The target is Exosporium protein C from Cohnella xylanilytica, possibly just one domain of it.

Target sequence: MPVVLNYNATVVTPTVNGTSIPIPLAPGGVGVAAVVVNVPNSNQRFVEIKATVGLQGTSGIGGVLFVLFRDGVEIYRFRQDLLNGFNQYALVTLQAVDGNATVGPHTYTLGAQIQTPSSLVAAAVGPIDISATVIG

The binder is a nanobody, and both chains are numbered sequentially, without an antibody numbering scheme.

Starting nanobody: DVQLQASGGGSVQAGGSLRLSCVASQNDLSKYAVGWYRQVPGSQRERVALIVKQYIFYAGSVEGRFTISRDNAKNSIYLQMNNLKPEDSAVYYCRAERGREYWGQGTQVTVSS

This is the structural model for those sequences.
């Protein structure tokens, strides 16, 4: 029977419009959220990462690329399009499964950029949180 | 083994500025996630600033006041600390990570009111 071995979470803001983090065009990027979790020694283990990012597009259309890293190494990519061009809110929820984390502490970081070419102007406005659950 | 040397700490009055430097002697830091952490006695190290590829992260308590940068030609990372507050007093450590983590020795920052 798998059990929760450890957990940690970061809440940047729990509410819509609780922040405003502009998302730059590629090749630029911005960090949205990060969490550290310690992975205990276990015979079988994986880390489930969940995040919530509220977006707002204020003009244009395009795609927001989210990249999840473990300790600086990319493990997942996600895409959210904003296609209405005018004050569109989108609530992004994502999940990743990482079976390759070694024993010890690990930092999971979530970055965002707008893919080019694009006319999109957008920000992460909240809610924003990220959690890591070690299961084994 | 990456060897990291941190420097630039010191004593300053509140409202002042300091610039920390961290130099790697061997490995090319451009391939690493690099950052600054700080620790007050009795607490765990906390992340202050982090560069992962093109993505830069700051702790909320330093946003707008601190700037992390990287100079690949000098194999160095920097932390520009402006508008310093007494609560910024800590030992500051640089870190590099790519699968494995490496830490500098730390440099003391003391901010007096």

The site lies mostly on the target's strands, where Val30, Phe69 and Ala112 offer nonpolar surface beside Gly31, Thr109 and Gly111. Neighbouring loops contribute Gly29 and the acidic Asp71. The nanobody approaches mainly through CDR2, while CDR3 reaches toward Asp71.

All structures and binding outcomes here come from computation, not measurement. Each mutant is made from the best design so far, called the reference, and compared with it.

## Mutant 1

Tyr55 in CDR2 rests against the target's Gly29, Val30, Phe69, Gly111 and Ala112. What does Tyr55Gln do?

Prediction: The mutant is expected to be a weaker binder and is set aside. The model cannot place it reliably. A flexible, polar amide is probably a poor substitute for a ring on this nonpolar patch.

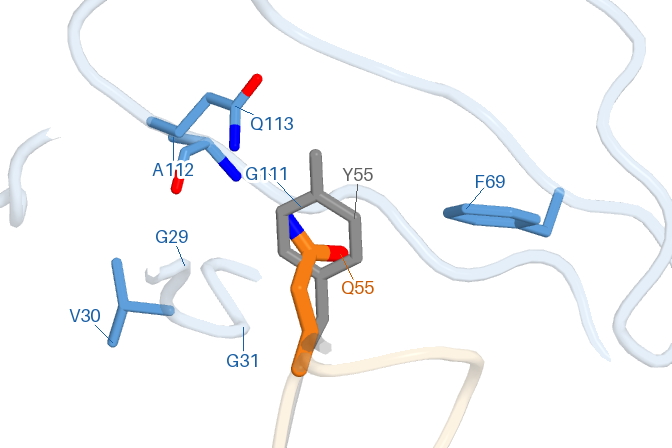
Tyr55Gln is overlaid on the reference pose near the target's Val30, Phe69 and Ala112, with the old side chain gray, the new one orange and target residues blue. The close-ups each come from a single predicted structure, whose polar contacts are dashed; the discussion ignores those that don't recur across predictions.

## Mutant 2

Val34 in CDR1 has no consistent target contact, while Tyr55 covers the patch just described. How does Val34Ala fare together with Tyr55Phe?

Prediction: Predicted affinity increases, and both edits enter the reference. Phe55 keeps tyrosine's partners and adds the target's Val67, while the binder's Ala34 still makes no lasting contact. Dropping the hydroxyl plausibly suits the nonpolar surroundings, but neither edit can be credited alone.

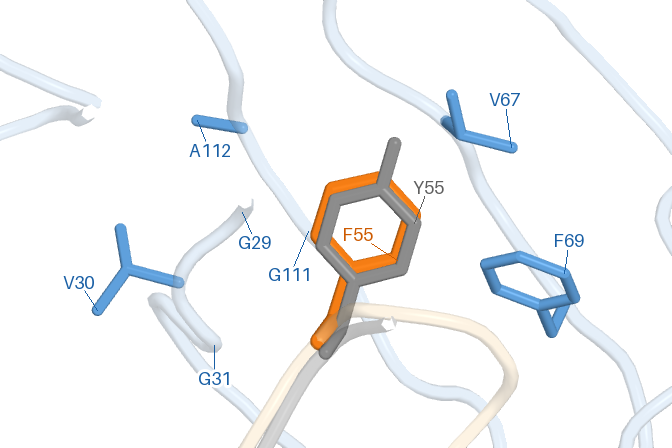
Tyr55Phe is shown with the target's Val30, Val67, Phe69 and Ala112.

## Mutant 3

The binder's Ala33, in CDR1, grazes the target's Asp71 and Gly72. What follows from Ala33Val?

Prediction: The edit is predicted to be severely damaging and is dropped. No dependable binding geometry emerges, perhaps because valine's extra methyl groups crowd the target loop.

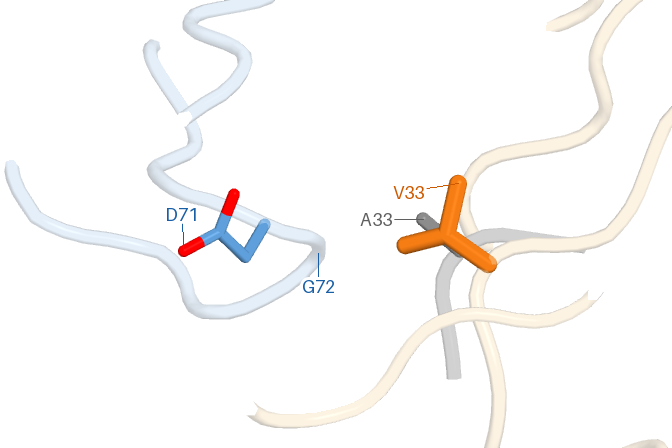
Ala33Val is shown beside the target's Asp71 and Gly72.

## Mutant 4

Phe55 sits on the target patch around Val30 and Phe69, and Arg98 in CDR3 brushes the target's Asp71 and Val73. What happens with Phe55Leu plus Arg98Lys?

Prediction: The pair is far inferior by the score, so neither edit stays. The complex becomes uncertain. Leucine is nonpolar but lacks a flat face, which may matter here, although the lysine could also be responsible.

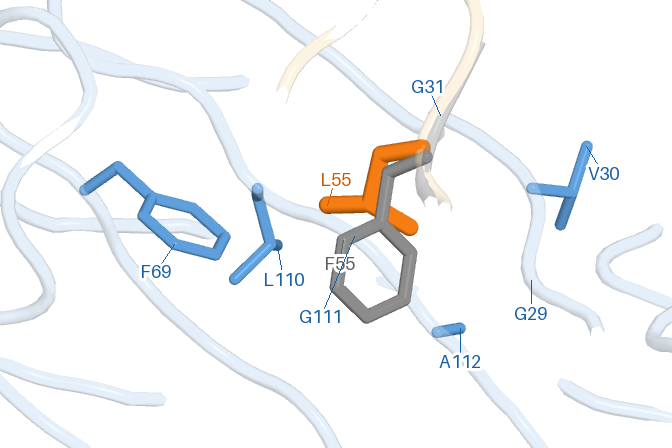
Phe55Leu is overlaid on the reference pose near the target's Val30, Phe69 and Ala112.

## Mutant 5

Val52 in CDR2 lies against the target's Phe69 and Gly72. What is the effect of Val52Leu?

Prediction: Predicted affinity decreases sharply, and valine stays. The mutant has no reliable placement. Both residues are hydrophobic, so leucine's greater length and different branching are the likely trouble.

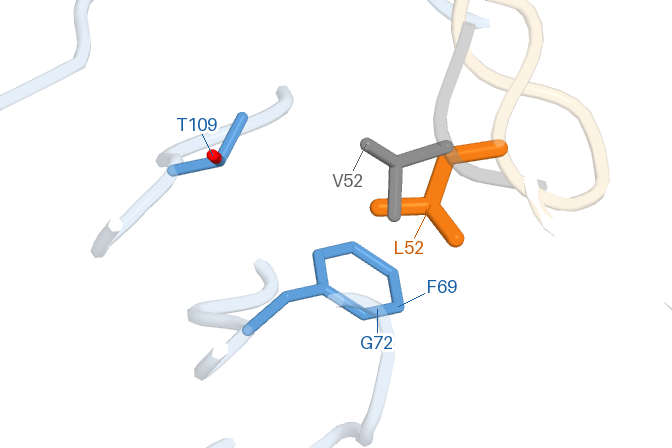
Val52Leu is shown with the target's Phe69, Gly72 and Thr109.

## Mutant 6

Gln54 in CDR2 contacts the target's Gly28. How does Gln54Phe compare?

Prediction: A much weaker binder is expected, and the reference stands. With no trustworthy pose, the reason is tentative: a rigid ring may fit poorly against this target loop.

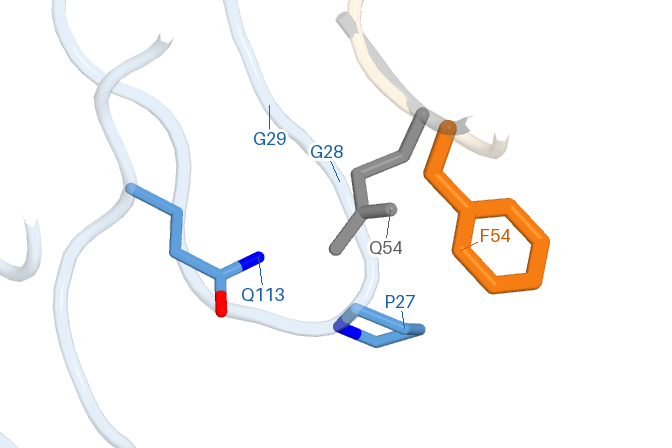
Gln54Phe is shown near the target's Pro27, Gly28, Gly29 and Gln113.

## Mutant 7

Phe57 in CDR2 leans on the target's Gly31, Ala33, Ala34, Thr109 and Leu110. What comes of Phe57Pro?

Prediction: This edit is predicted to be highly damaging and is discarded. The binding mode is unresolved. Proline covers less surface and constrains the chain, which could disturb the neighbouring backbone hydrogen bond between the binder's Ile56 and the target's Gly31.

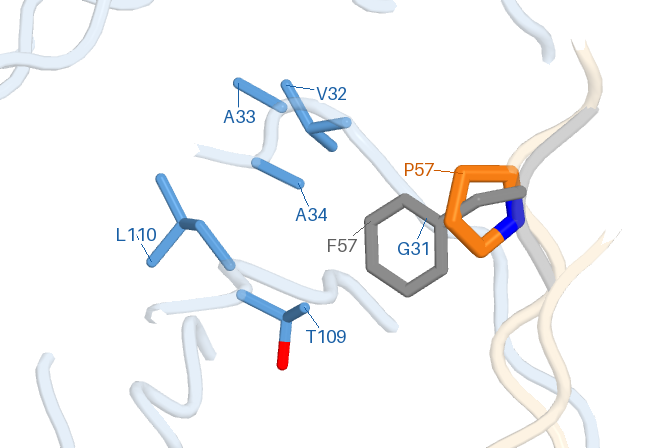
Phe57Pro is overlaid on the reference pose near the target's Gly31, Ala33, Ala34 and Thr109.

## Mutant 8

Val52 meets the target's Phe69 and Gly72, and Gly99 in CDR3 just reaches the target's Asp71. What if Val52Leu is combined with Gly99Tyr?

Prediction: By the score the mutant is greatly inferior, and it is left behind. Its placement is uncertain. Val52Leu alone already causes a large predicted loss, so little can be concluded about tyrosine at 99.

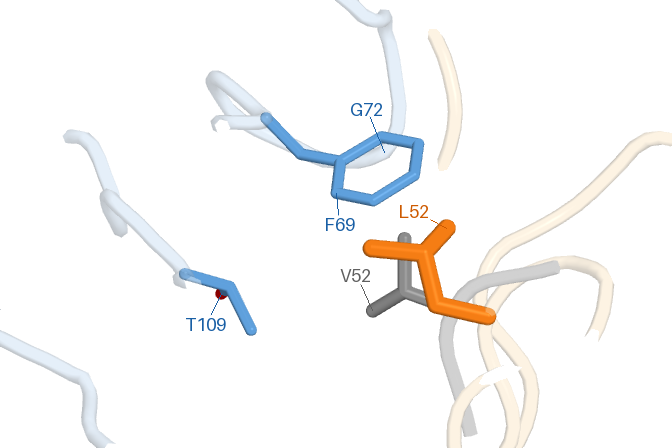
Val52Leu is drawn beside the target's Phe69, Gly72 and Thr109.

## Mutant 9

Gln54 still lies against the target's Gly28. What does Gln54Tyr do?

Prediction: Predicted affinity decreases steeply, so glutamine remains. As with phenylalanine, no convincing complex forms in the model. The hydroxyl offers no rescue, suggesting that the bulky ring is the difficulty.

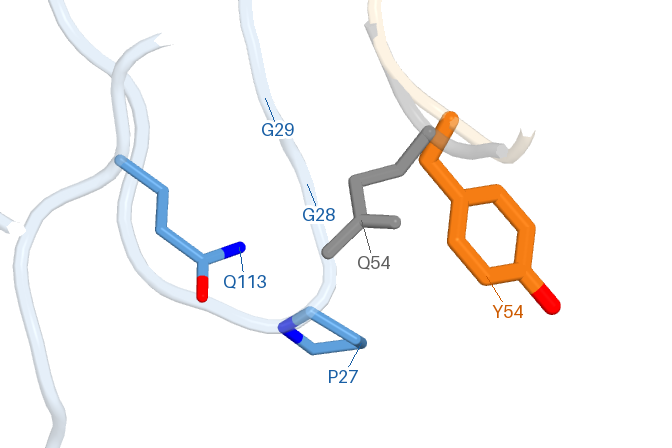
Gln54Tyr is shown near the target's Pro27, Gly28, Gly29 and Gln113.

## Mutant 10

Gly99 makes only glancing contact with the target's Asp71. How does Gly99Asn fare?

Prediction: The edit is predicted to be advantageous and joins the reference. Asn99 forms backbone hydrogen bonds to the target's Asp71 and Thr102. The binder's Ala33 now presses on Asp71, and its Glu97 hydrogen-bonds to the target's Thr107. Meanwhile the binder's Val52 and Gln54 lose the target's Gly72 and Gly28, respectively. Replacing flexible glycine may steady CDR3 against this polar region.

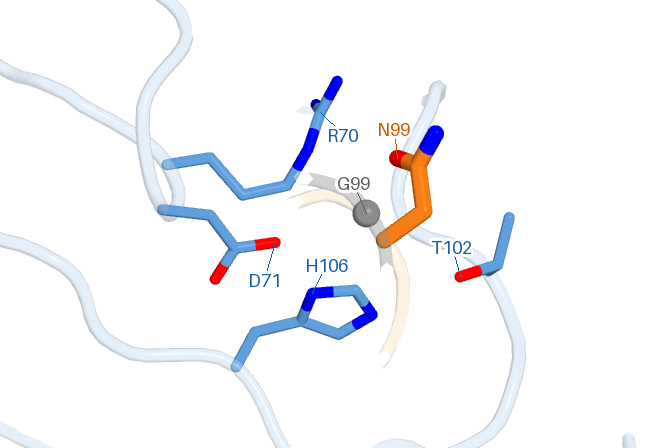
Gly99Asn is shown with the target's Arg70, Asp71, Thr102 and His106.

## Mutant 11

Glu101 in CDR3 skims the target's Pro105. What is the effect of Glu101Asp?

Prediction: The edit is predicted to be tolerated, with essentially no change, and the reference keeps glutamate. Asp101 touches Pro105 just as lightly. With the charge preserved and the contact marginal, a shorter side chain probably matters little.

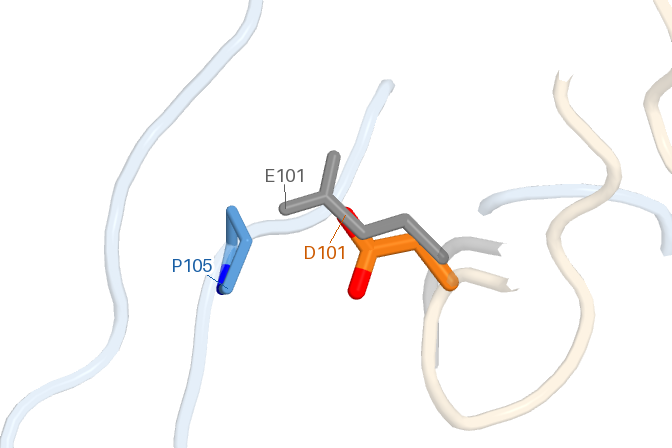
Glu101Asp is shown beside the target's Pro105.

## Mutant 12

Leu50 in CDR2 lightly touches the target's Thr107 and Thr109, while Phe55 covers the patch around the target's Phe69. What happens with Leu50Val and Phe55Ser?

Prediction: The mutant is expected to be a far weaker binder, and both edits are dropped. It finds no dependable pose. Small, polar serine would leave much of the patch uncovered, though valine's share in the loss is unknown.

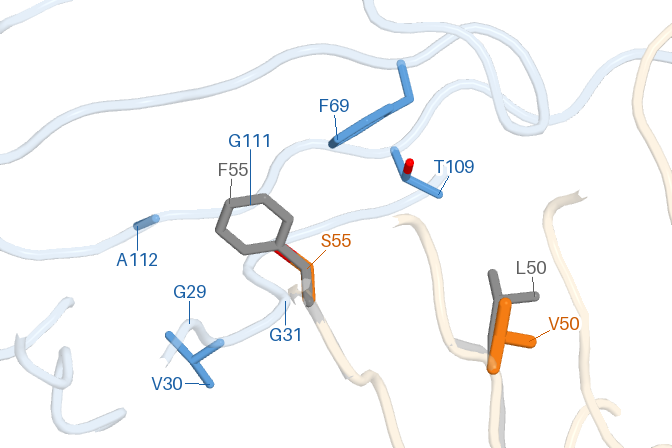
Phe55Ser and Leu50Val are overlaid on the reference pose near the target's Val30, Phe69 and Thr109.

## Mutant 13

Phe55 contacts the target's Gly29, Val30, Val67, Phe69, Gly111 and Ala112. How does Phe55His compare?

Prediction: Histidine is far inferior by the score and is not kept. The model cannot settle on a complex. Aromaticity alone seems insufficient, since this smaller, more polar ring probably matches the patch poorly.

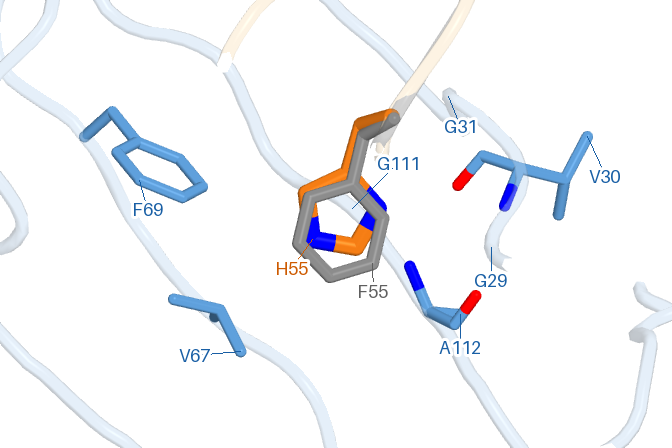
Phe55His is overlaid on the reference pose near the target's Val30, Val67 and Phe69.

## Mutant 14

With Phe55 on that same target patch, what comes of Phe55Lys?

Prediction: There is a large decrease in predicted affinity, and phenylalanine stays. No reliable arrangement appears. Lysine would bring a charge among nonpolar groups, likely at a high cost in lost hydration.

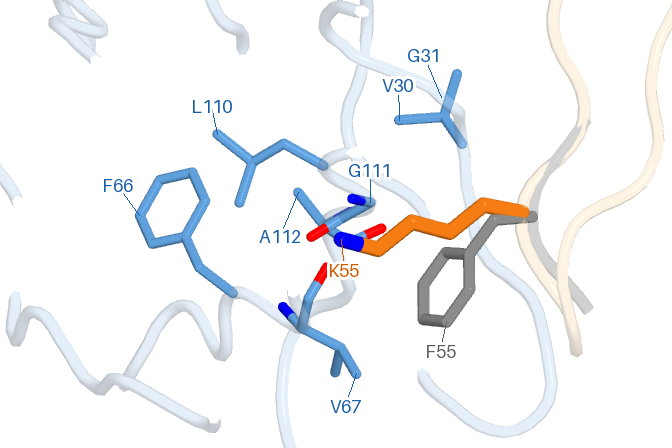
Phe55Lys is overlaid on the reference pose near the target's Val30, Phe66, Val67 and Leu110.

## Mutant 15

Tyr58 in CDR2 has no persistent contact with the target. What does Tyr58Leu do?

Prediction: The mutant is superior by the score and becomes the reference. Leu58 also lacks any steady target partner, so the contacts do not explain the gain.

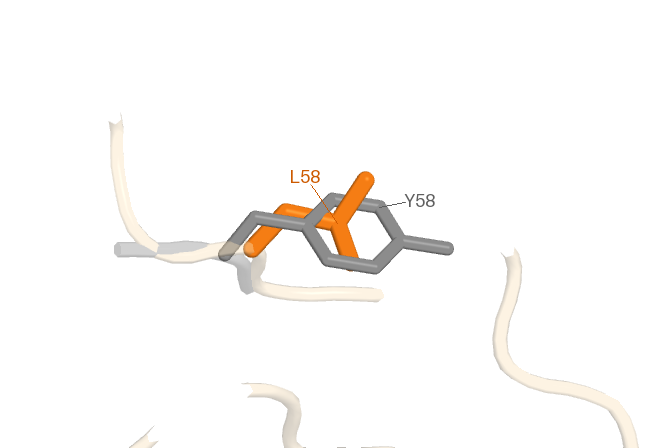
Tyr58Leu is shown with no target residue close enough to draw.

## Mutant 16

Phe55 covers its usual patch and now also reaches the target's Gln113. Glu97 in CDR3 lies against the target's like-charged Asp71 and hydrogen-bonds to the target's Thr107, including its backbone. What follows from Phe55Asp with Glu97Gln?

Prediction: The combination is predicted to be very damaging and is set aside. Its pose is uncertain. Aspartate on the nonpolar patch is the likely cause, given earlier polar substitutions there. Glutamine could ease repulsion or disturb the hydrogen bonds, but its effect cannot be separated.

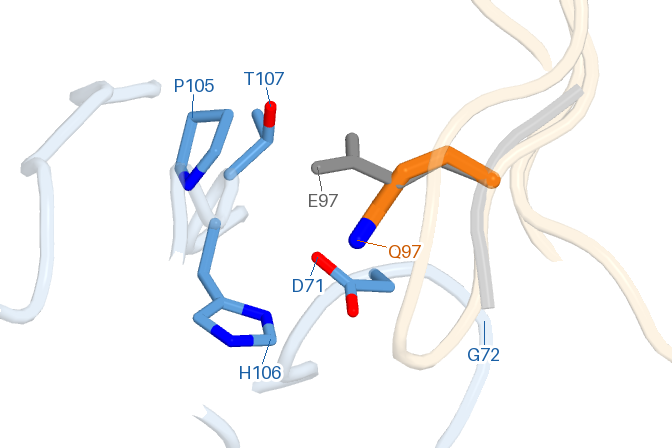
Glu97Gln is overlaid on the reference pose near the target's Asp71, His106 and Thr107.

## Mutant 17

Phe57 now rests on the target's Gly31, Thr109 and Leu110. How does Phe57Ile fare?

Prediction: A stronger binder is expected, and the edit is carried forward. Ile57 contacts the target's Gly31, Ala33 and Ala34, while the binder's Val52 picks up the target's Thr109. Isoleucine may fit the small alanines better and, unlike proline, leaves the backbone able to adopt a regular strand shape.

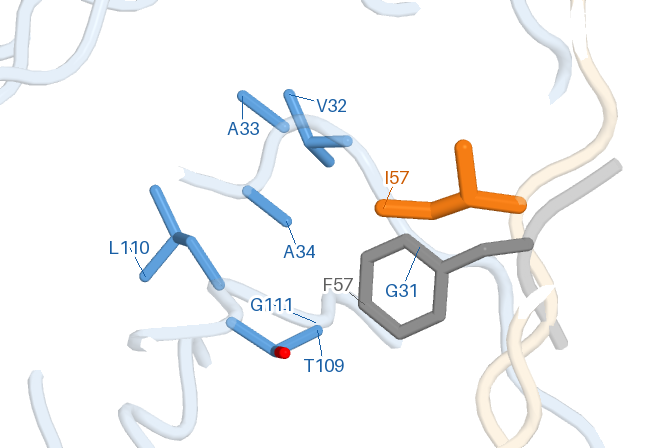
Phe57Ile is shown with the target's Gly31, Ala33, Ala34 and Thr109.

## Mutant 18

Leu50 now sits against the target's Thr109, and Glu101 against the target's Pro105. What happens with Leu50Met plus Glu101Asp?

Prediction: Predicted affinity decreases, and neither edit is kept. Met50 touches both Thr107 and Thr109 on the target, while Asp101 only grazes Pro105. Glu101Asp was neutral earlier, which casts suspicion on flexible methionine, but glutamate's contact is now closer, so either edit could contribute.

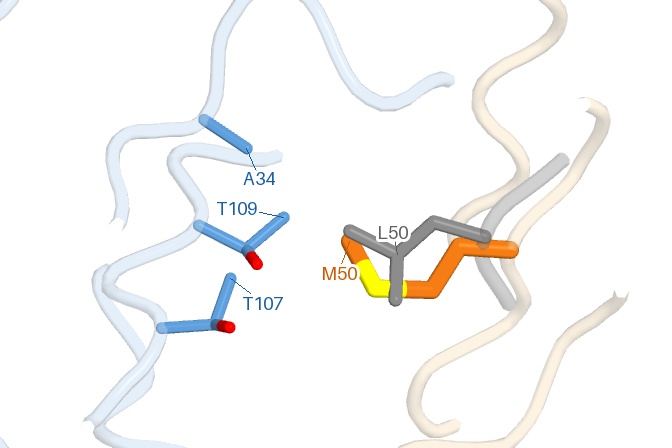
Leu50Met is shown with the target's Ala34, Thr107 and Thr109.

## What the target asks of a binder

The best design is mutant 17, carrying Val34Ala, Tyr55Phe, Phe57Ile, Tyr58Leu and Gly99Asn. It is far superior to the start by the score, and its interface is modelled with confidence.

Final nanobody: DVQLQASGGGSVQAGGSLRLSCVASQNDLSKYAAGWYRQVPGSQRERVALIVKQFIILAGSVEGRFTISRDNAKNSIYLQMNNLKPEDSAVYYCRAERNREYWGQGTQVTVSS

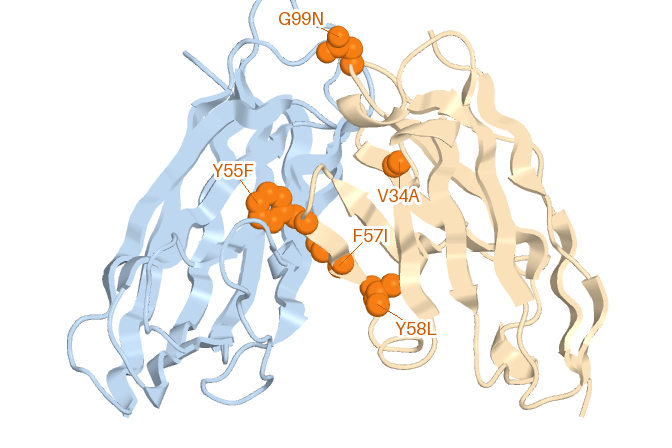
The final complex has the target in pale blue, the binder in pale orange and the side chains that differ from the start as orange spheres.

In CDR2, the predictions favor a large, nonpolar ring at 55, phenylalanine, spanning the target's Val30, Val67, Phe69 and Ala112. They favor compact, branched side chains nearby: Val52 on the target's Phe69 and Thr109, and Ile57 on the target's Ala33 and Ala34. The binder's Leu50 and Lys53 add packing, and its Ile56 pairs backbones with the target's Gly31.

At the polar end of the site, they favor the binder's small Ala33 beside the target's Asp71, and its Asn99 bonding to the target's Asp71 and Thr102. The binder's Glu97 anchors on the target's Thr107, though it is never edited alone. Leucine at binder position 58 is preferred for reasons that remain unclear.

In the binder, the predictions argue against polar or charged replacements at 55, valine at 33, leucine at 52, aromatic rings at 54 and proline at 57.